Q: An arginine stands out on one target helix, a positive charge amid largely hydrophobic neighbours. The target is a response regulator receiver protein from Nitratidesulfovibrio: MRALIVEDDALSARVLHLTLNTHFDTVCTDDAERSFSAYMQALDGDAPFDVVLLDLMLPGESGLTVLERIRTVETERGLTRVPVLVTTAVTDINIALRAFEQGHIAAYLVKPLDFDRLLAELRTLGLIQAA

The starting minibinder, 66 residues long, is: SEEFIKSLSPTNQILFKIAVKLVDEAKDDEKEVDKIVKYFVDLFKANGDNLSFEELKKEVIERVNQ

Here is the predicted structure of the unmutated complex.
Amino acid sequence: MRALIVEDDALSARVLHLTLNTHFDTVCTDDAERSFSAYMQALDGDAPFDVVLLDLMLPGESGLTVLERIRTVETERGLTRVPVLVTTAVTDINIALRAFEQGHIAAYLVKPLDFDRLLAELRTLGLIQAA
Amino acid sequence: SEEFIKSLSPTNQILFKIAVKLVDEAKDDEKEVDKIVKYFVDLFKANGDNLSFEELKKEVIERVNQ
Repeated sequence: MRALIVEDDALSARVLHLTLNTHFDTVCTDDAERSFSAYMQALDGDAPFDVVLLDLMLPGESGLTVLERIRTVETERGLTRVPVLVTTAVTDINIALRAFEQGHIAAYLVKPLDFDRLLAELRTLGLIQAA
Repeated sequence: SEEFIKSLSPTNQILFKIAVKLVDEAKDDEKEVDKIVKYFVDLFKANGDNLSFEELKKEVIERVNQ
């Protein structure tokens, strides 16, 4: 199983990596351009990510833009949507509704993260073994 | 202390080990150590364990020095 972690805070990214690396091969990226490039490189290399953890607070550009670009590629290529879990400090209800309705995300997890809830969502998606 | 660690949920015991690892890597950088400890205070609070900064820093540093 492969996970893309989109997170610009080095400490947050390292904690997510260390938590998830027993279940996933993780790739961490810290801005929108690198995140989309990593998604495309994995897709074009026949090793697509099985899940994306996405922070909406990225330097220069919103993480919603990364999400929208991924969903566009999936539509254009006729692919199944990759599960996306949003992991962000942003609490704006209108942003969260947009992520669910337009971005088709699996979960919206507000920081500081509840790691039991994160792991439970991954189990519900069938990406880690049931407890 | 072992009593402290055993009082944490299984998830928070894992997160505590991660905190110890990160503080050990920061070594003598007191600002980085304090950033890490503060991050984990907030994280433990979100996961149901209310600890002061002083309590958590003490426990992490004791473990690093073992």

How do they meet?

A: Every structure and outcome here is computed, and none is measured. The binder's second helix lies against target Arg14 and Leu18. Its third covers target Leu11, Ser12 and Val15 and reaches the loop around Pro112. Both touch target Phe115.

Q: The first step mutates the binder with L15F and Y39H. Leu15 rests on target Phe115, and Tyr39 on target Leu11, Ser12 and Val15. Does the pair improve binding, or is it a liability?

A: It's a major predicted liability, leaving no reliable pose. Phenylalanine may crowd position 15, or histidine may be too polar for its patch.

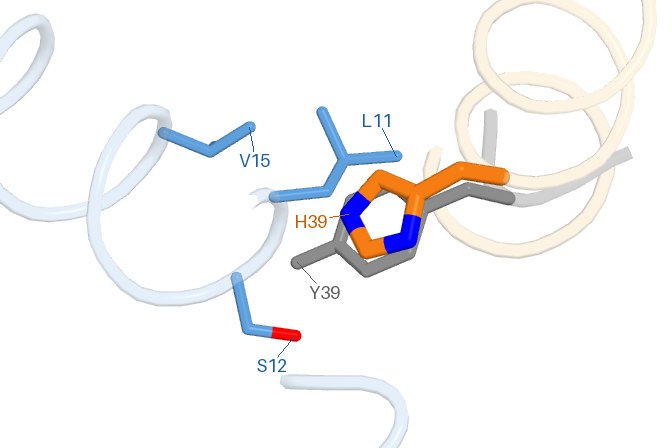
Y39H beside target Leu11, Ser12 and Val15, with the old side chain gray, the new one orange and target residues blue. Only one of the repeated predictions is pictured each time, with dashes for its possible hydrogen bonds; the text follows the consensus of the predictions, so the two can differ.

Q: Take L15T with I36T, where Leu15 touches target Phe115 and Ile36 touches target Leu11. Is this variant expected to keep, gain or lose binding?

A: It's likely to lose a great deal, and no convincing complex forms. Two smaller, more polar side chains probably cover those hydrophobic partners poorly.

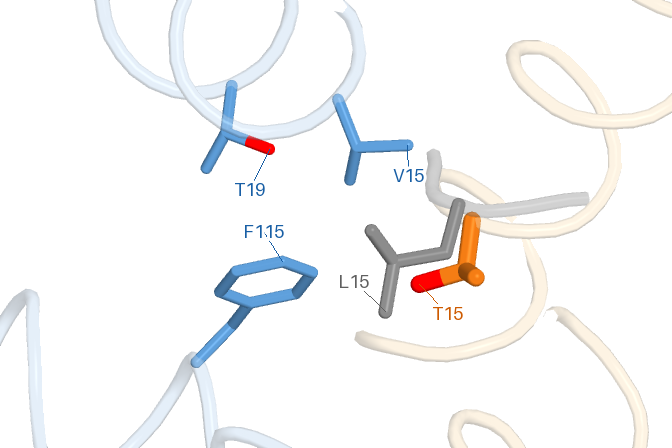
L15T near target Val15, Thr19 and Phe115.

Q: Tyr39 covers target Leu11, Ser12 and Val15, while loop residue Asn50 has no steady partner. Could Y39F with N50S cost the binder some grip?

A: No, the predicted grip tightens, and this becomes the running best. Phe39 keeps the same partners, and Ser50 stays clear of the target. Shedding a hydroxyl may suit this mostly nonpolar patch, though either mutation could be responsible.

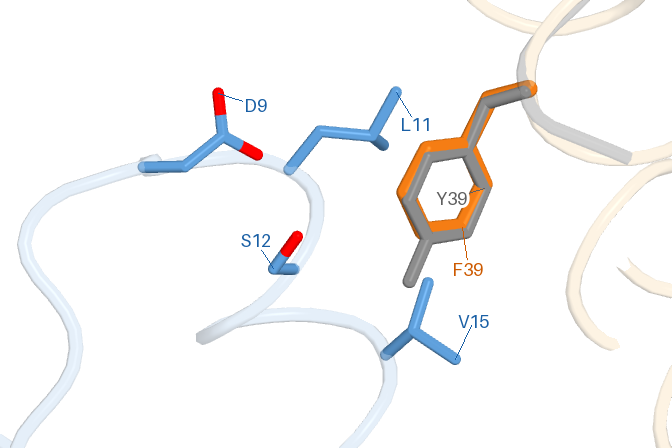
Y39F beside target Asp9, Leu11, Ser12 and Val15.

Q: Glu25 forms a salt bridge with target Arg14. Asn47 hydrogen-bonds to the target backbone at Leu113 and Phe115 and touches Asp114. Weaker or stronger: the binder with E25Y and N47Y?

A: Much weaker, by prediction, with no dependable pose. Tyrosine lacks glutamate's charge and asparagine's compact amide, so both polar anchors are probably lost.

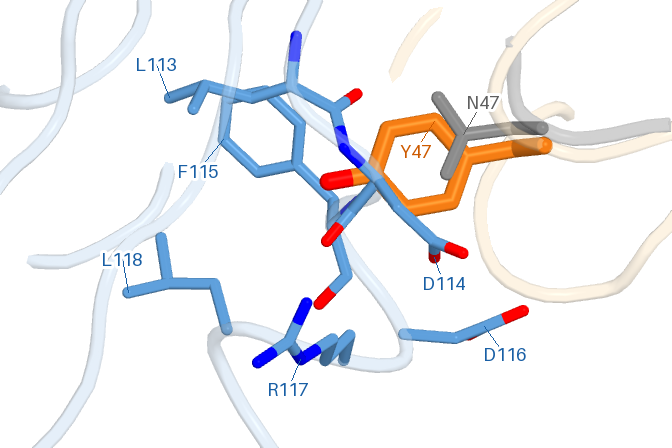
N47Y, overlaid on the earlier pose, near the target stretch from Leu113 to Leu118.

Q: Ile18 leans on target Leu18, and Ala46 on target Pro112. What do I18M and A46V do to affinity?

A: They leave predicted affinity about the same, and neither is kept. Met18 additionally reaches target Thr19, and Val46 target Asp114, but binder Thr11 and Asn47 stop nestling against target Asp116 and Asp114, respectively. The gains and losses may cancel.

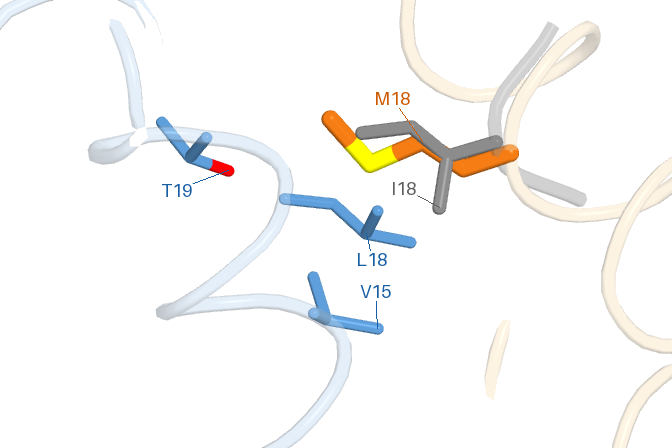
I18M beside target Val15, Leu18 and Thr19.

Q: Leu15 meets target Phe115, and Asp42 meets target Pro112. Do L15Q and D42Q improve binding, or are they a liability?

A: They're a serious liability in the model. Both contacts survive, and Gln15 even adds a hydrogen bond to target Thr19, so the contacts don't explain it. Burying a polar amide where leucine sat may cost more than that bond repays.

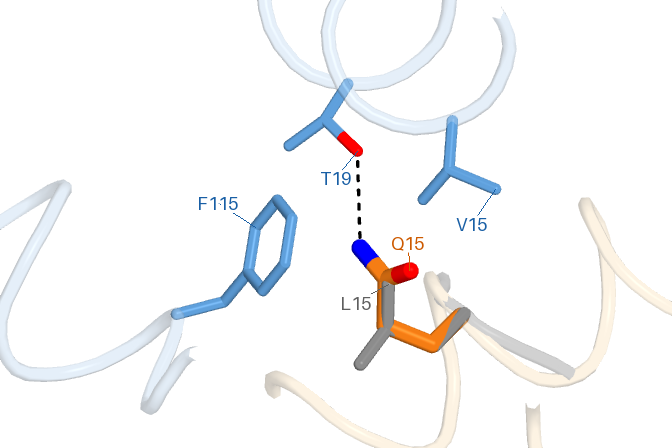
L15Q among target Val15, Thr19 and Phe115.

Q: Neither Ser9, in a binder loop, nor Lys45, on its third helix, steadily touches the target. Should S9T with K45G keep, gain or lose binding?

A: It's likely to gain, and it becomes the running best. Neither new residue engages the target. Binder Thr11, Leu15 and Asn47 actually lose packing against target Asp116, Phe115 and Asp114, respectively, so the contacts leave the gain unexplained.

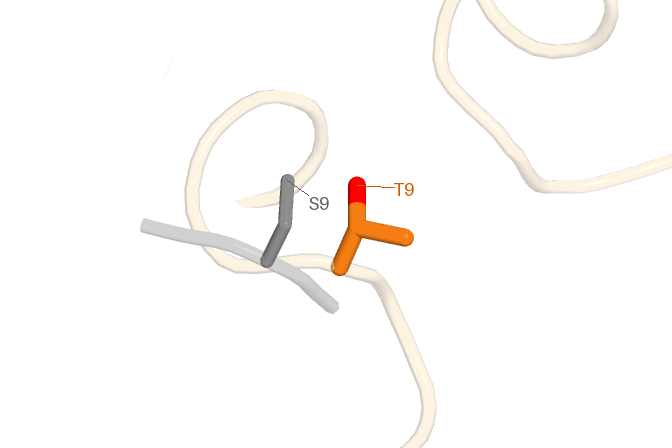
S9T, with no target residue close enough to draw.

Q: Glu25 pairs with target Arg14, and Ala46 sits against target Pro112. Could E25D with A46M loosen the grip?

A: Yes, the predicted grip loosens sharply. Yet Asp25 keeps the salt bridge, and Met46 touches target Pro112 and Asp114. Perhaps the shorter acid strains to reach, or methionine is too long beside the loop.

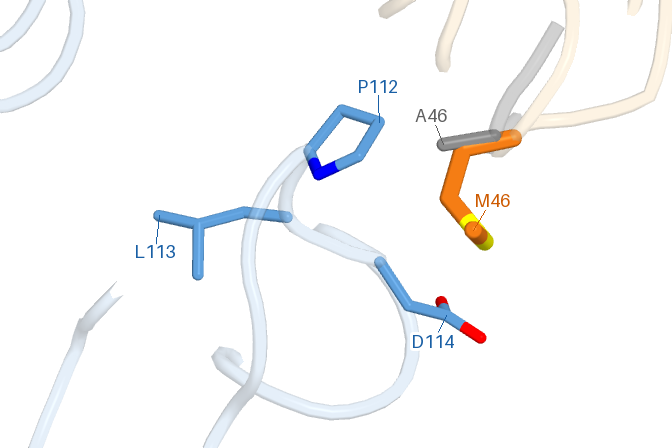
A46M beside target Pro112, Leu113 and Asp114.

Q: Weaker or stronger: the binder with E25K and F39M? They replace the partner of target Arg14 and the ring over target Leu11, Ser12 and Val15.

A: Far weaker, as modelled, with no trustworthy pose. Lysine would put a positive charge beside the arginine, and flexible methionine may cover the patch less well than a flat ring.

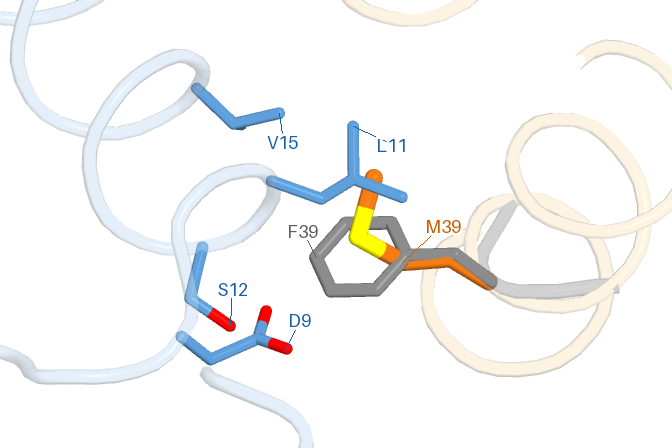
F39M, overlaid on the earlier pose, near target Asp9, Leu11, Ser12 and Val15.

Q: Lys21 touches target Leu18 and lies near the like-charged target Arg14, while Asn47 bonds to the target backbone. What do K21E and N47Y do to affinity?

A: They greatly reduce predicted affinity, and the pose becomes uncertain. Glutamate ought to suit the arginine, so suspicion falls on tyrosine displacing the backbone hydrogen bonds.

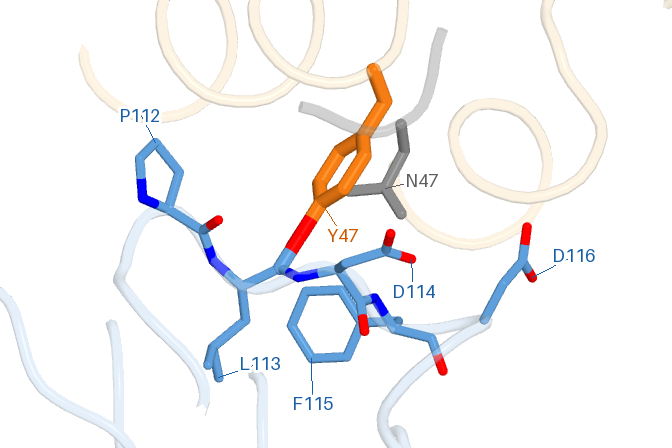
N47Y near the target stretch from Pro112 to Asp116.

Q: Now K21E comes with D42S, changing the lysine near target Arg14 and Leu18 and the aspartate on target Pro112. Is that an improvement or a liability?

A: Neither; it's predicted to be about neutral, and the running best stands. Glu21 makes a salt bridge with target Arg14 but leaves Leu18, possibly an even trade. Ser42 still touches target Pro112. This points further toward N47Y as the previous step's problem.

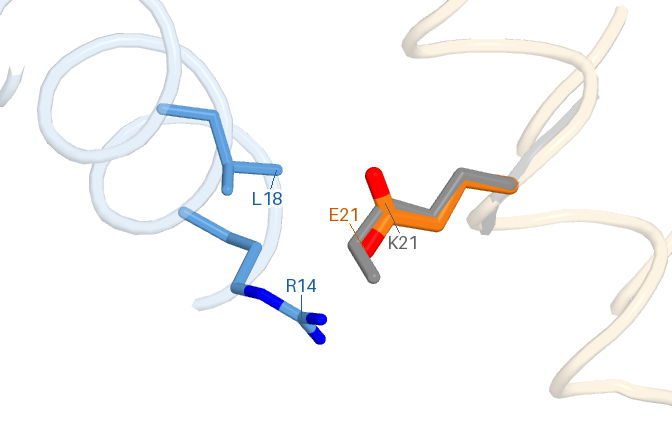
K21E beside target Arg14 and Leu18.

Q: What about D42S with N47F, at the contact with target Pro112 and the bonds to the backbone of target Leu113 and Phe115? Keep, gain or lose?

A: It's likely to lose heavily, with no credible pose. Since D42S is tolerated alongside K21E, Phe47 is the likelier cause: its ring cannot make those hydrogen bonds.

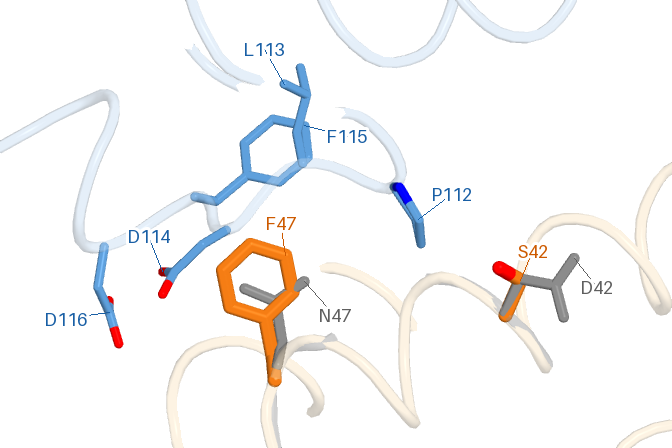
N47F and D42S, overlaid on the earlier pose, near the target stretch from Pro112 to Asp116.

Q: Leu22 lies against target Arg14, and Glu25 pairs with its charge. Could L22Q with E25T cost some grip?

A: Yes, the modelled grip loosens drastically, and no pose is dependable. The arginine probably loses both its hydrophobic cushion and its countercharge.

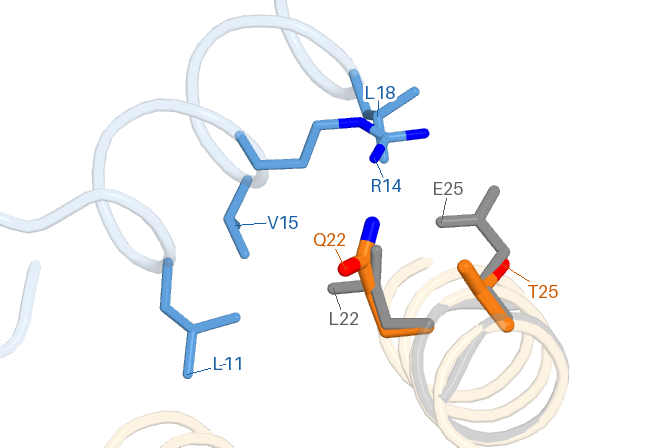
L22Q and E25T, overlaid on the earlier pose, near target Leu11, Arg14, Val15 and Leu18.

Q: Ile14, on the binder's second helix, and Glu30, on its third, have no lasting target contact. Weaker or stronger with I14K and E30P?

A: Stronger, by prediction, making this the running best. Neither new residue gains a partner, so any explanation is indirect. Proline may steady the start of its helix, and lysine may suit solvent better than isoleucine.

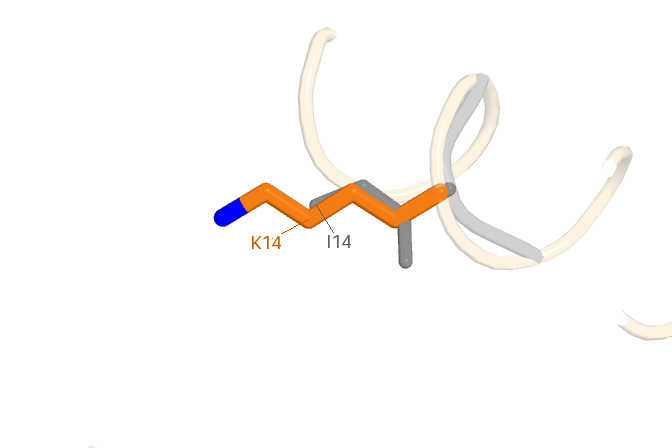
I14K, with no target residue near enough to show.

Q: Ile18 contacts target Leu18, and Phe39 spans target Leu11, Ser12 and Val15. What do I18F and F39L do to affinity?

A: They cut predicted affinity steeply, leaving no reliable complex. Both remain hydrophobic, so shape probably matters: a ring may crowd position 18, or leucine may underfill position 39.

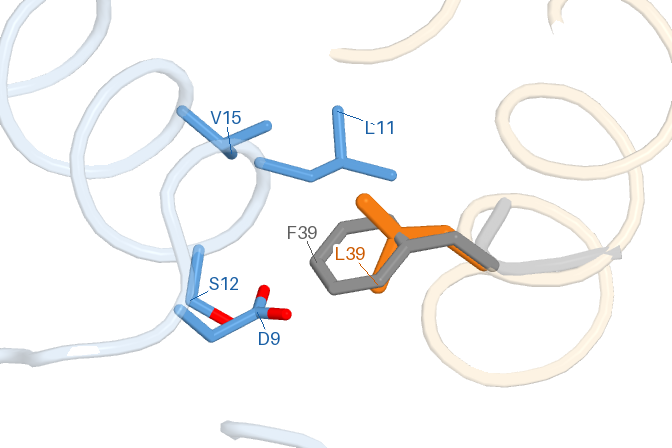
F39L, overlaid on the earlier pose, near target Asp9, Leu11, Ser12 and Val15.

Q: Ile18 rests on target Leu18, and Leu22 on target Arg14. Do I18A and L22V improve binding, or are they a liability?

A: They're a large predicted liability, without a convincing pose. Shortening both side chains probably leaves a gap against the target helix.

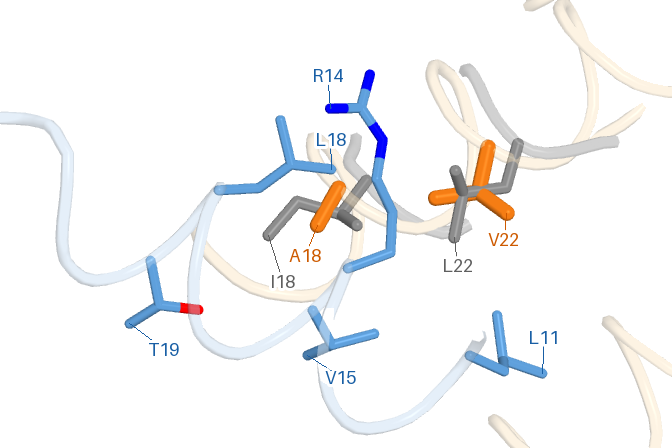
L22V and I18A near target Leu11, Arg14, Val15, Leu18 and Thr19.

Q: Which design comes out best overall?

A: The one carrying S9T, I14K, E30P, Y39F, K45G and N50S. It is predicted to bind far better than the start, with a confidently modelled interface, although only Phe39 among its new residues steadily touches the target.

Its sequence is: SEEFIKSLTPTNQKLFKIAVKLVDEAKDDPKEVDKIVKFFVDLFGANGDSLSFEELKKEVIERVNQ

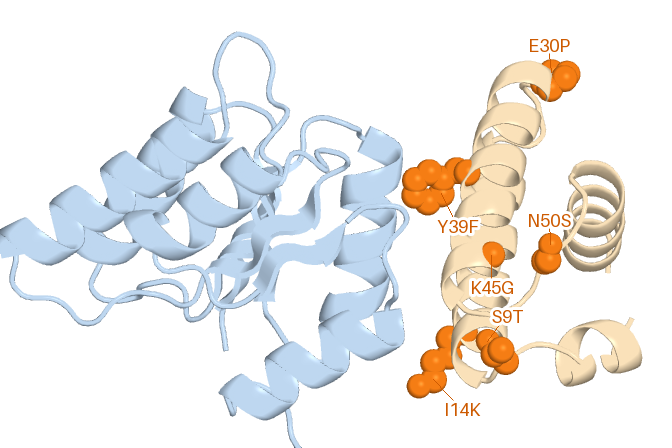
The final complex, with the target pale blue, the binder pale orange and side chains that differ from the start as orange spheres.

Q: What does this target want from a binder?

A: The predictions favor hydrophobic cover for target Leu11, Val15 and Leu18, supplied by binder Ile36, Phe39, Phe40 and Ile18, with binder Leu43 on target Phe115. Position 39 does best with phenylalanine. For target Arg14, they favor binder Leu22 alongside and Glu25 as the countercharge. Binder Asp42 and the small Ala46 meet target Pro112, while binder Thr11 hydrogen-bonds to target Asp116 and Asn47 to the backbone of target Leu113 and Phe115.

Because mutations come in pairs, individual blame is uncertain. Still, the predictions argue against aromatic rings at binder position 47, replacing Glu25 or Leu15, and shrinking the hydrophobic side chains or making them polar. They also show that an added contact need not help, and that positions away from the interface are worth exploring.